The target is an OB domain-containing protein from Verrucomicrobiota, and the sequence below may be just one domain of it. OB folds are small beta barrels, many of which bind nucleic acids or sugars.

Target sequence: MPNAARQDKVTAVSANTLTDIRNIRLKKAEALRAAGLNPYPSRSQRTHYVKPILEDFTKFDGQQVTVAGRLMSWRKQGALAFGHVQDQTGRIQLFLRRQLVQPTDAAVGNVGYNELNLLDLGDFIEATGKVVKTERGEISVLVEHLRLLTKAIRRG

The binder is a nanobody, numbered here straight along its chain rather than by an antibody scheme.

Starting binder: QVQLVESGGGLVQAGGSLRLSCAASGRTSSIAAVGWFRQAQGKEREFVATIGRRSGRTYYTNSVKGRFTISRDDATNTVYLQMNSLKPEDTAIYYCAAAEFDFIAKDVSVDEFDYWGQGTQVTVSS

A model of the two together, with the target as the first chain:
């Protein structure tokens, strides 16, 4: 049984919204394929879980890591984008610079900066880059490579 | 939004000093940091120095460390770049820039800066 719906009215309105979101996400999966990307690759190259990085930042400062998990927040602001990826251990910020993120490349599975609008909350993603701390104090991965592991067609 | 106006550029002999000013106006309370960048003829715009609005921490590119000092006056929303021991290779258009969002101070990029001044020319003659 799914988590019980609290109210029938709310469930009905949410179902219409979820259908619209699902259709948008399906079109994004088609756009990814048109760009030469596989929206459902089968393997992750994760090297680190999130929580150890957060608990001992000085050990990981400047070290290249690959983290993987669900995209929990996502905001693109011109040449800069932010997000969070959550694995079973924790949540870490992704910090993306247009000039640093490798371009879309189907041979290596990269999702480039220009294709970031095809990502949605709940997508399973993999991010590779150096561990950094921002001026505001956020421990983050400064992303060099971004890969889509599984497109979340259902809102997540 | 935010307006940035540089001043203080000019012609100076090698070994000399200049002080650049960057006056900020508009919605300045949202700014996370102010920085200086420079662009020499035929080259890409490069980072020179930043100062964090909340932390007050400063960062410098290696070629200017010990010679340049960034500082600010919060009461006037003005950031300064004191440039000492100037060299001909410091010749460039100097741009003031402000980051509204977060940035990575140890590895500063133009991508993190949202507002830019028009630039002020600094020419260092040998």
């Amino acid at each position: 049984m799914p988590n019980a719906a609290r109210q029938d009215k709310v469930t009905a309105v949410s179902a219409n919204t979820l259908t619209d979101i699902r259709n948008i996400r399906l079109k994004k999966a088609e756009a990814l394929r048109a760009a030469g990307l596989n929206p459902y690759p089968s393997r992750s190259q994760r090297t680190h879980y999130v929580k150890p990085i957060l608990e001992d930042f000085t050990k990981f400062d400047g070290q290249q890591v690959t983290v993987a998990g669900r995209l929990m927040s996502w905001r693109k602001q011109g040449a800069l984008a932010f997000g969070h990826v959550q694995d079973q251990t924790g949540r870490i910020q992704l910090f993306l610079r247009r000039q640093l993120v490798q371009p879309t490349d189907a041979a290596v599975g990269n999702v480039g900066y220009n294709e970031l609008n095809l990502l949605d909350l709940g997508d399973f993603i993999e991010a590779t880059g150096k561990v950094v701390k921002t001026e505001r104090g956020e421990i983050s991965v400064l992303v060099e490579h971004l890969r889509l592991l599984t497109k979340a067609i259902r809102r997540g | 939004q935010v307006q940035l106006v540089e001043s203080g550029g000019g012609l100076v002999q090698a070994g000399g000093s200049l002080r650049l000013s960057c006056a900020a106006s508009g919605r300045t309370s949202s700014i996370a940091a102010v920085g200086w960048f420079r662009q020499a003829q035929g080259k890409e715009r490069e980072f020179v120095a930043t100062i964090g609005r909340r932390s007050g921490r400063t960062y410098y590119t290696n070629s200017v460390k010990g010679r340049f000092t960034i500082s600010r006056d919060d009461a006037t929303n003005t950031v300064y770049l004191q440039m000492n021991s100037l060299k001909p290779e410091d010749t460039a258009i100097y741009y003031c820039a402000a980051a509204e969002f977060d940035f990575i101070a140890k590895d500063v990029s133009v991508d993190e800066f949202d507002y830019w001044g028009q630039g002020t020319q600094v020419t260092v003659s040998s």

The site is a strand surface with loops around it. Its greasy part is target Leu80, Phe82, Phe95, Val132 and Leu142. Around that sits a lot of positive charge, from target Arg75, Arg97, Arg98, Lys130, Lys133 and Arg136, with acidic target Asp61 and Glu135 as the exceptions. In the starting model, most of the binder's contacts come from CDR3: Ile104 sits on the greasy patch, Asp107 and Glu112 pair with target Arg97, and Asp102 reaches the target's Thr134 to Arg136 stretch. CDR2 adds a hydrogen bond from Ser55 to target Glu135.

All the structures and all the verdicts below come from computation; nobody has tested any of this binding at the bench. Each candidate is compared with the current lead, meaning the best design up to that point.

Candidate 1: R57H

This mutation is in CDR2. Arg57 of the binder only grazes target Glu135 in the starting model. Swapping it for histidine leaves computed binding about where it was, so the starting design stays the current lead. His57 also just brushes Glu135. A likely reason is that neither side chain is doing much here, so there is little to lose or gain.

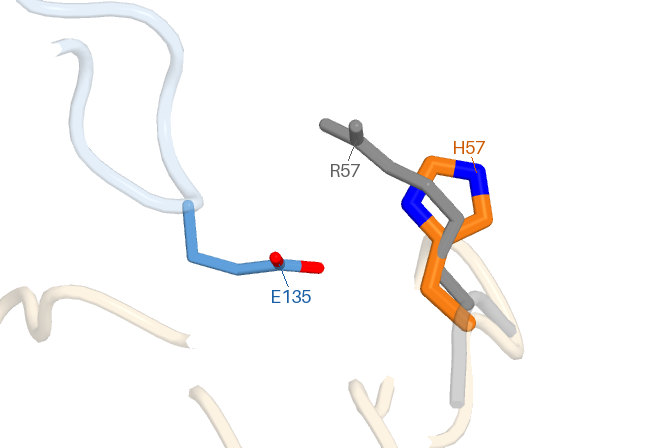
Close-up of R57H with target Glu135; the old side chain is gray, the new one orange and the target blue. Dashes in these pictures mark polar contacts in a single prediction; some don't hold up in repeat predictions, and the text doesn't count them.

Candidate 2: D107W

Asp107, in CDR3, makes a salt bridge with target Arg97, and its backbone hydrogen-bonds to the same residue. With tryptophan there, predicted affinity falls a long way, and the lead is unchanged. The model finds no dependable placement for this variant, so its new contacts can't be read. The likely problem is that a bulky, uncharged ring replaces a small acid that was paired with an arginine.

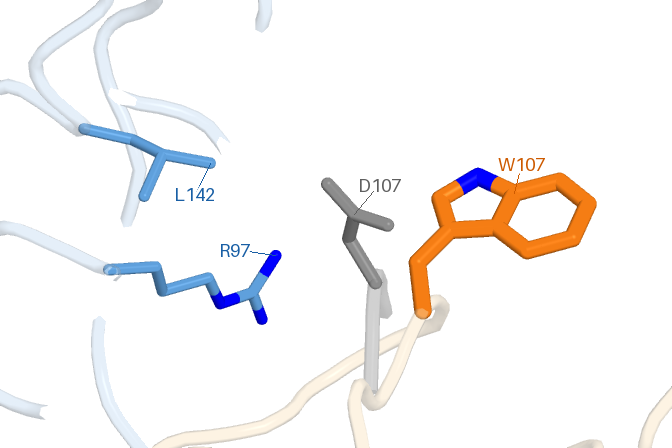
Close-up of D107W, laid onto the earlier design's pose, with target Arg97 and Leu142.

Candidate 3: E112W

Glu112, near the end of CDR3, does two jobs: it lies against target Leu80 and Phe95, and it forms a salt bridge with target Arg97. The tryptophan variant is a poorer predicted binder, so it isn't carried forward. Its pose is too uncertain to list contacts. Tryptophan could in principle suit the greasy neighbors, but it can't replace the negative charge facing Arg97, which probably explains the loss.

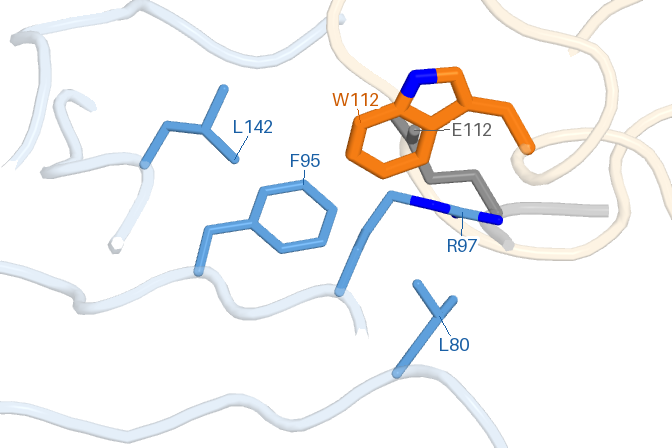
Close-up of E112W with target Leu80, Phe95, Arg97 and Leu142.

Candidate 4: R57S

Back to CDR2, where Arg57 still makes only marginal contact with target Glu135. Cutting it down to serine is predicted to leave binding essentially unchanged, and the lead stays put. Ser57 has no lasting contact with the target, while the backbone of binder Phe101 picks up a hydrogen bond to target Arg136. As with histidine, the result suggests that the arginine contributes little in this version of the design.

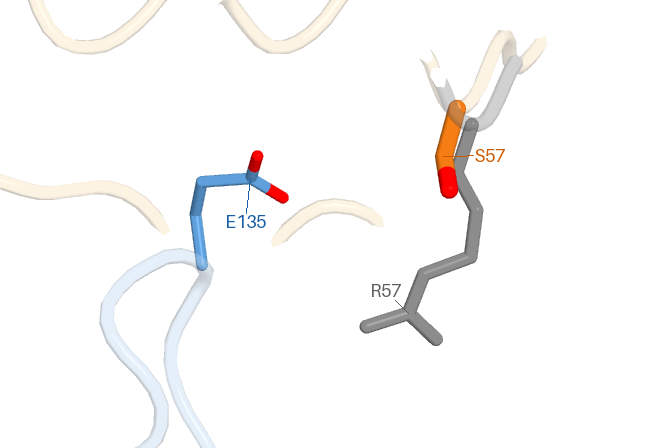
Close-up of R57S with target Glu135.

Candidate 5: I104G

Ile104 is the CDR3 residue sitting on target Phe95, Val132 and Leu142. Replacing it with glycine is predicted to impair binding severely, and the mutation is dropped. No trustworthy pose comes out for the variant. The inference is simple: glycine has no side chain to cover that greasy patch.

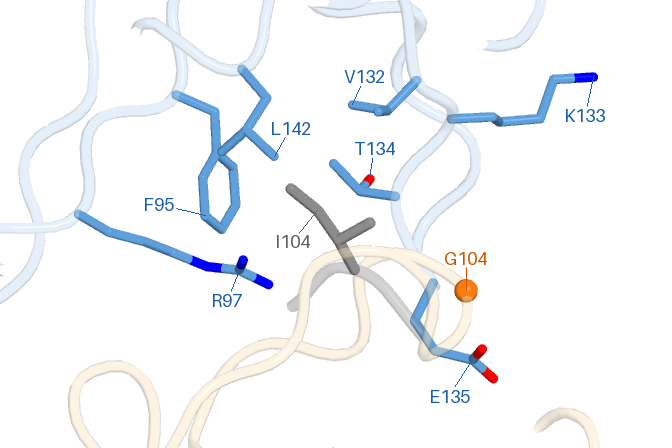
Close-up of I104G, laid onto the earlier design's pose, with target Phe95, Arg97, Val132, Lys133, Thr134, Glu135 and Leu142.

Candidate 6: A32I

This one is in CDR1, where the small Ala32 just reaches target Arg136. With isoleucine in its place, computed binding goes up, and A32I becomes part of the current lead. Ile32 now rests against Arg136, and the backbone of binder Phe101 gains a hydrogen bond to that same arginine. The larger side chain probably helps by filling space that alanine leaves open.

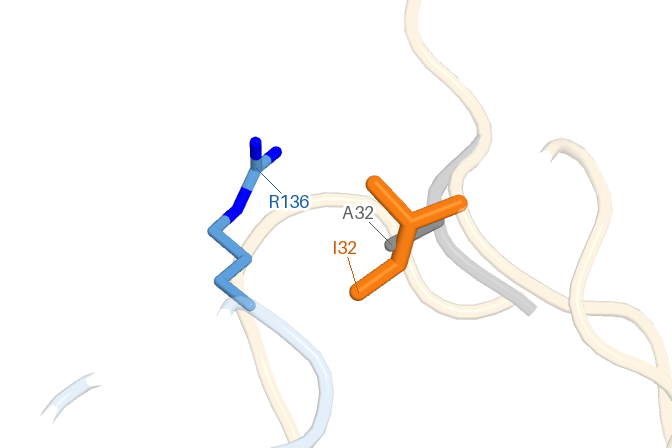
Close-up of A32I with target Arg136.

Candidate 7: R54F

Arg54, in CDR2, sits close to target Arg136, two positive charges side by side. Phenylalanine removes that clash of charge, yet this is a poorer predicted binder than the current lead, which stays as it is. Phe54 even gains contacts, lying against target Glu135 and Arg136 with a backbone hydrogen bond to Glu135. Ile32 and the backbone of Ser55 gain contacts with Glu135 too. What disappears is a salt bridge between binder Arg57 and Glu135, present in the lead. That loss may matter, but the contacts as a whole don't explain the drop.

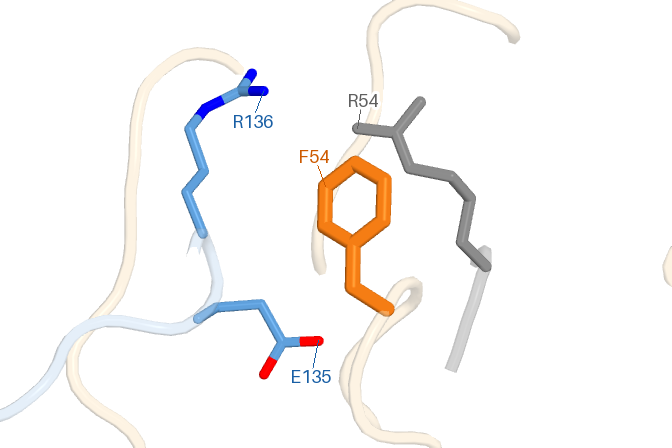
Close-up of R54F with target Glu135 and Arg136.

Candidate 8: V108F

Val108 is in CDR3 between two busier stretches, and it touches target Arg97 only lightly. The phenylalanine version is predicted to bind more weakly, and the lead doesn't change. Phe108 has the same slight contact with Arg97 as valine did, so the contacts offer no explanation. The extra bulk may be awkward for the loop itself, but that is a guess.

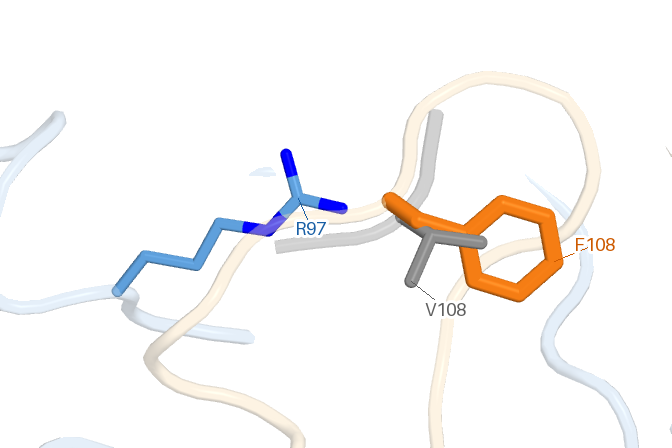
Close-up of V108F with target Arg97.

Candidate 9: I32G

Here the CDR1 position from candidate 6 is tried again, this time starting from Ile32, which rests against target Arg136. Going to glycine makes predicted affinity fall sharply, so Ile32 stays. The variant's pose can't be trusted in detail. Glycine offers even less side chain than the original alanine, so all the packing goes, which fits the trend from isoleucine down through alanine.

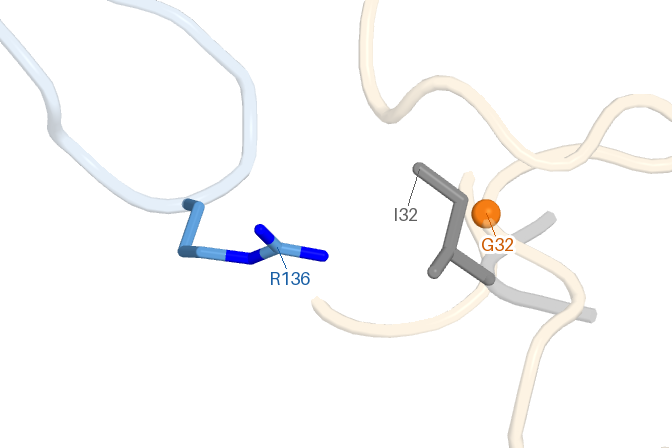
Close-up of I32G with target Arg136.

Candidate 10: D111G

Asp111, late in CDR3, looks busy. It lies against target Ala79 and Gln99, and its side chain hydrogen-bonds to the backbone of target Arg98 and Gln99. Even so, computed binding holds about level when it becomes glycine; the lead is kept. Gly111 has no stable contact of its own, and binder Asp102 stops touching target Phe95. The likely reading is that the Asp111 contacts, though numerous, add little net benefit, perhaps because they lie on polar, exposed loop residues.

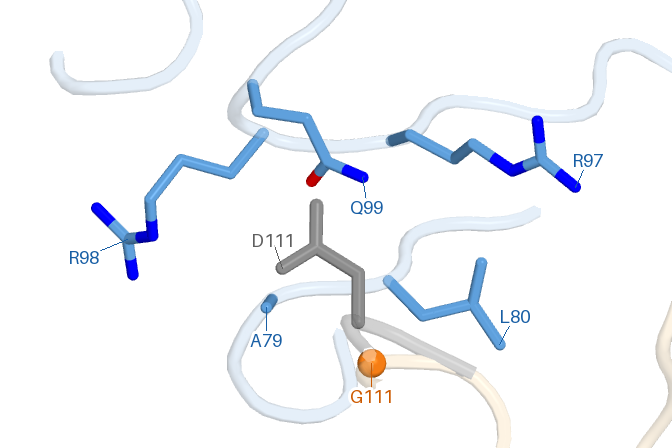
Close-up of D111G with target Ala79, Leu80, Arg97, Arg98 and Gln99.

Candidate 11: F101Y

Phe101 of CDR3 covers target Gln77 and Phe82, while its backbone hydrogen-bonds to target Arg136. Tyrosine keeps the ring and adds a hydroxyl. The prediction barely moves, and the current lead remains. Tyr101 holds on to all those contacts and adds a hydrogen bond to Gln77. One more polar contact, on a residue already covered, apparently isn't worth much here.

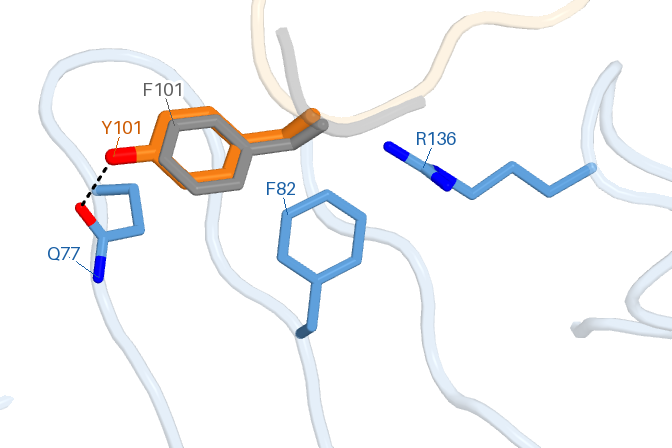
Close-up of F101Y with target Gln77, Phe82 and Arg136.

Candidate 12: D102Y

Asp102 is among the best-connected residues in the binder. It touches target Phe82, Phe95, Thr134 and Arg136, and its side chain hydrogen-bonds to Thr134 and to the backbone of Glu135 and Arg136. The tyrosine variant is predicted to bind far more weakly, so Asp102 stays. No reliable pose is available. Tyrosine is much larger and lacks the acid's charge, so it probably can't take over that compact set of polar contacts.

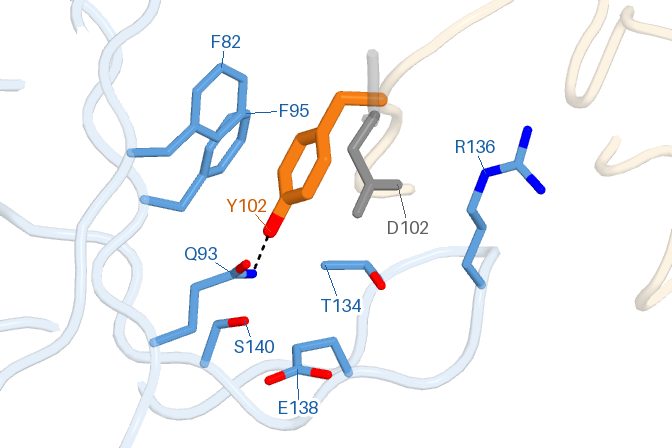
Close-up of D102Y with target Phe82, Gln93, Phe95, Thr134, Arg136, Glu138 and Ser140.

Candidate 13: E112D

Position 112 again, now with a gentler change. Glu112 still lies against target Leu80 and Phe95 and pairs with target Arg97. Shortening it to aspartate is predicted to improve binding, and E112D joins the current lead alongside A32I. Asp112 keeps the salt bridge with Arg97 but gives up the packing on Leu80 and Phe95, and binder Lys106 loses its salt bridge with target Asp61. On a plain count of contacts this should look worse. A shorter acid may simply suit the space better, with the charge that tryptophan lacked still in place.

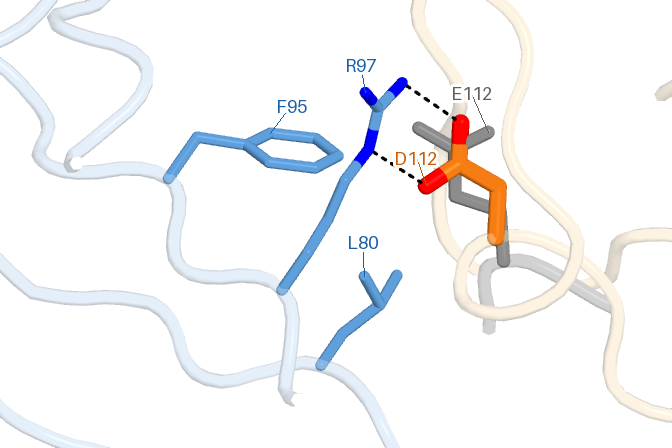
Close-up of E112D with target Leu80, Phe95 and Arg97.

Candidate 14: A105T

Ala105, in the middle of CDR3, makes only slight contact with target Glu135. Threonine there is predicted to be no better and no worse, so the lead stands. Thr105 does settle against target Thr134 and Glu135. Arg57 gains a hydrogen bond to the backbone of Glu135, and Lys106 recovers its salt bridge with Asp61, while Asp102 loses its contact with Phe95. Gains and losses may roughly cancel.

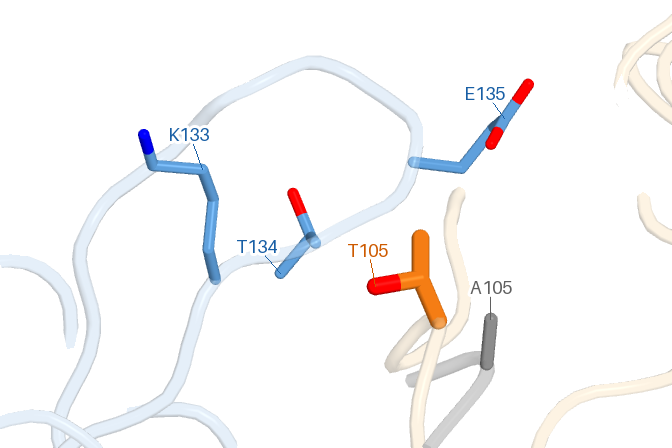
Close-up of A105T with target Lys133, Thr134 and Glu135.

Candidate 15: F101E

Phe101 still covers target Gln77 and Phe82, with its backbone hydrogen-bonded to target Arg136. This time the ring is replaced by an acid. The glutamate variant is a better predicted binder, and F101E is carried forward with A32I and E112D. Glu101 keeps every one of those contacts and adds a salt bridge with target Arg75; elsewhere, Asp112 comes to rest against Phe95. The new charge pairing is the likely reason, since tyrosine kept the same contacts without it and gained nothing.

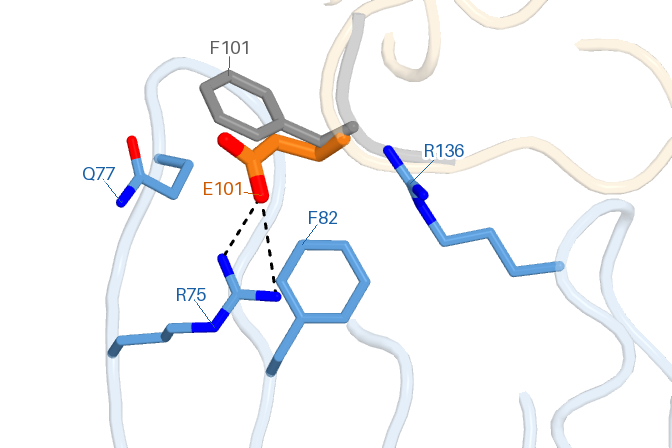
Close-up of F101E with target Arg75, Gln77, Phe82 and Arg136.

Candidate 16: A105T

The same threonine is tried on the new lead, where Ala105 again only skims target Glu135. Once more, predicted affinity stays about the same, and Ala105 is kept. Thr105 now hydrogen-bonds to target Lys133 through both backbone and side chain, and touches Thr134 and Glu135. Arg57 and Tyr59 each gain a hydrogen bond to Glu135, and Ile104 reaches Arg97. Against that, Ile32 leaves Arg136, Asp102 leaves Phe95 and Ile104 leaves Leu142. Lost packing may be offsetting the new polar contacts.

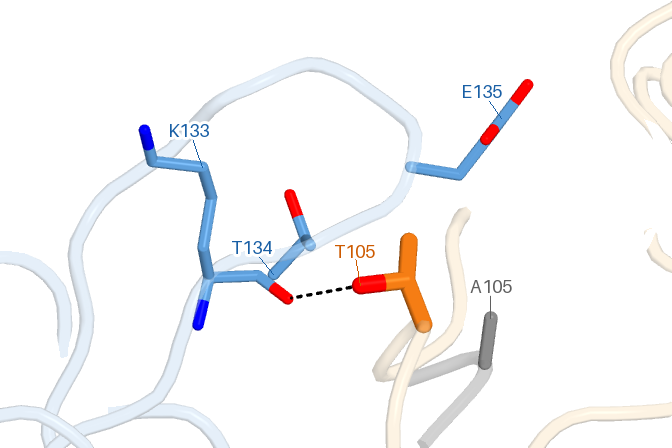
Close-up of A105T on the newer lead, with target Lys133, Thr134 and Glu135.

Candidate 17: D102N

Asparagine is nearly the same size as Asp102 but carries no charge. The aspartate it replaces touches target Phe82, Phe95, Thr134 and Arg136 and hydrogen-bonds to Thr134 and to the backbone of Glu135 and Arg136. Computed binding goes down by a wide margin, and the lead keeps its aspartate. Asn102 still touches Phe82 and Phe95, but the hydrogen bonds and the contacts with Thr134 and Arg136 are gone, and Asp112 moves off Phe95. Size is hardly the issue, so the missing negative charge is the likely cause.

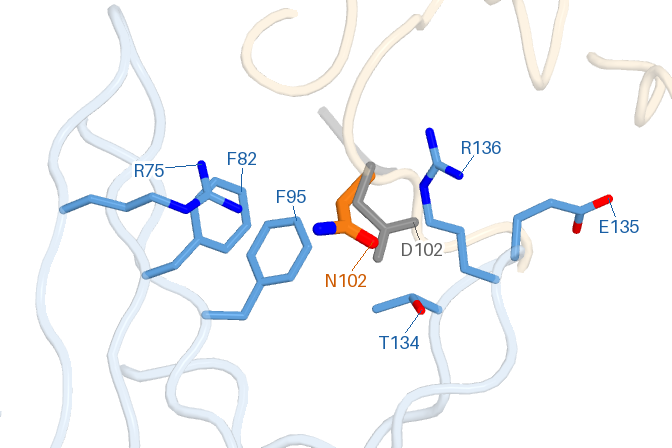
Close-up of D102N with target Arg75, Phe82, Phe95, Thr134, Glu135 and Arg136.

Where this ends up

The overall best is the lead from candidate 15, carrying A32I, E112D and F101E. It is predicted to bind far more tightly than the starting design, though the model is only moderately confident in its interface.

Final binder: QVQLVESGGGLVQAGGSLRLSCAASGRTSSIIAVGWFRQAQGKEREFVATIGRRSGRTYYTNSVKGRFTISRDDATNTVYLQMNSLKPEDTAIYYCAAAEEDFIAKDVSVDDFDYWGQGTQVTVSS

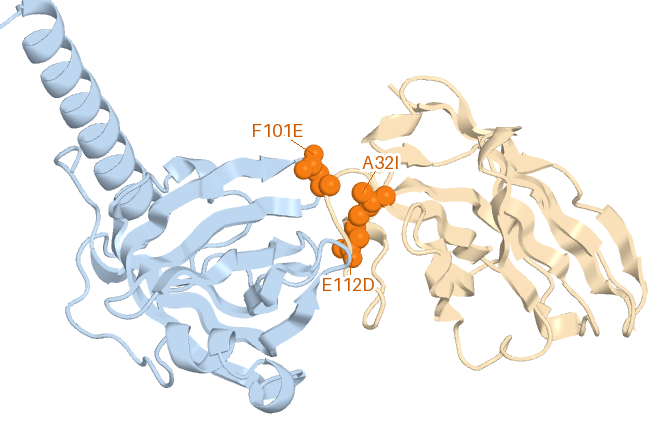
The whole final complex, with the target pale blue, the binder pale orange and the side chains that differ from the start shown as orange spheres.

What this target wants from a binder

The predictions favor acids in CDR3, set against the target's arginines. Position 102 has the strictest demand: it needs aspartate, and even asparagine is costly. Position 107 favors aspartate facing Arg97, though tryptophan is the only alternative tried. Position 112 also wants an acid, the shorter one over the longer, and not tryptophan. At 101, glutamate beats both aromatic residues, probably through Arg75.

The greasy contacts matter too. Keep a sizeable hydrophobic side chain such as isoleucine at 104, over Phe95, Val132 and Leu142, and avoid glycine. At 32, isoleucine is favored over alanine, and glycine is poor.

Positions 57, 105 and 111 look tolerant of the changes tried, although 57 was tested only before Arg57 formed its salt bridge with Glu135. Phenylalanine is best avoided at 54 and 108, for reasons the contacts don't settle. More contacts don't reliably mean better predicted binding here; a well-placed charge or a well-filled greasy spot seems to count for more.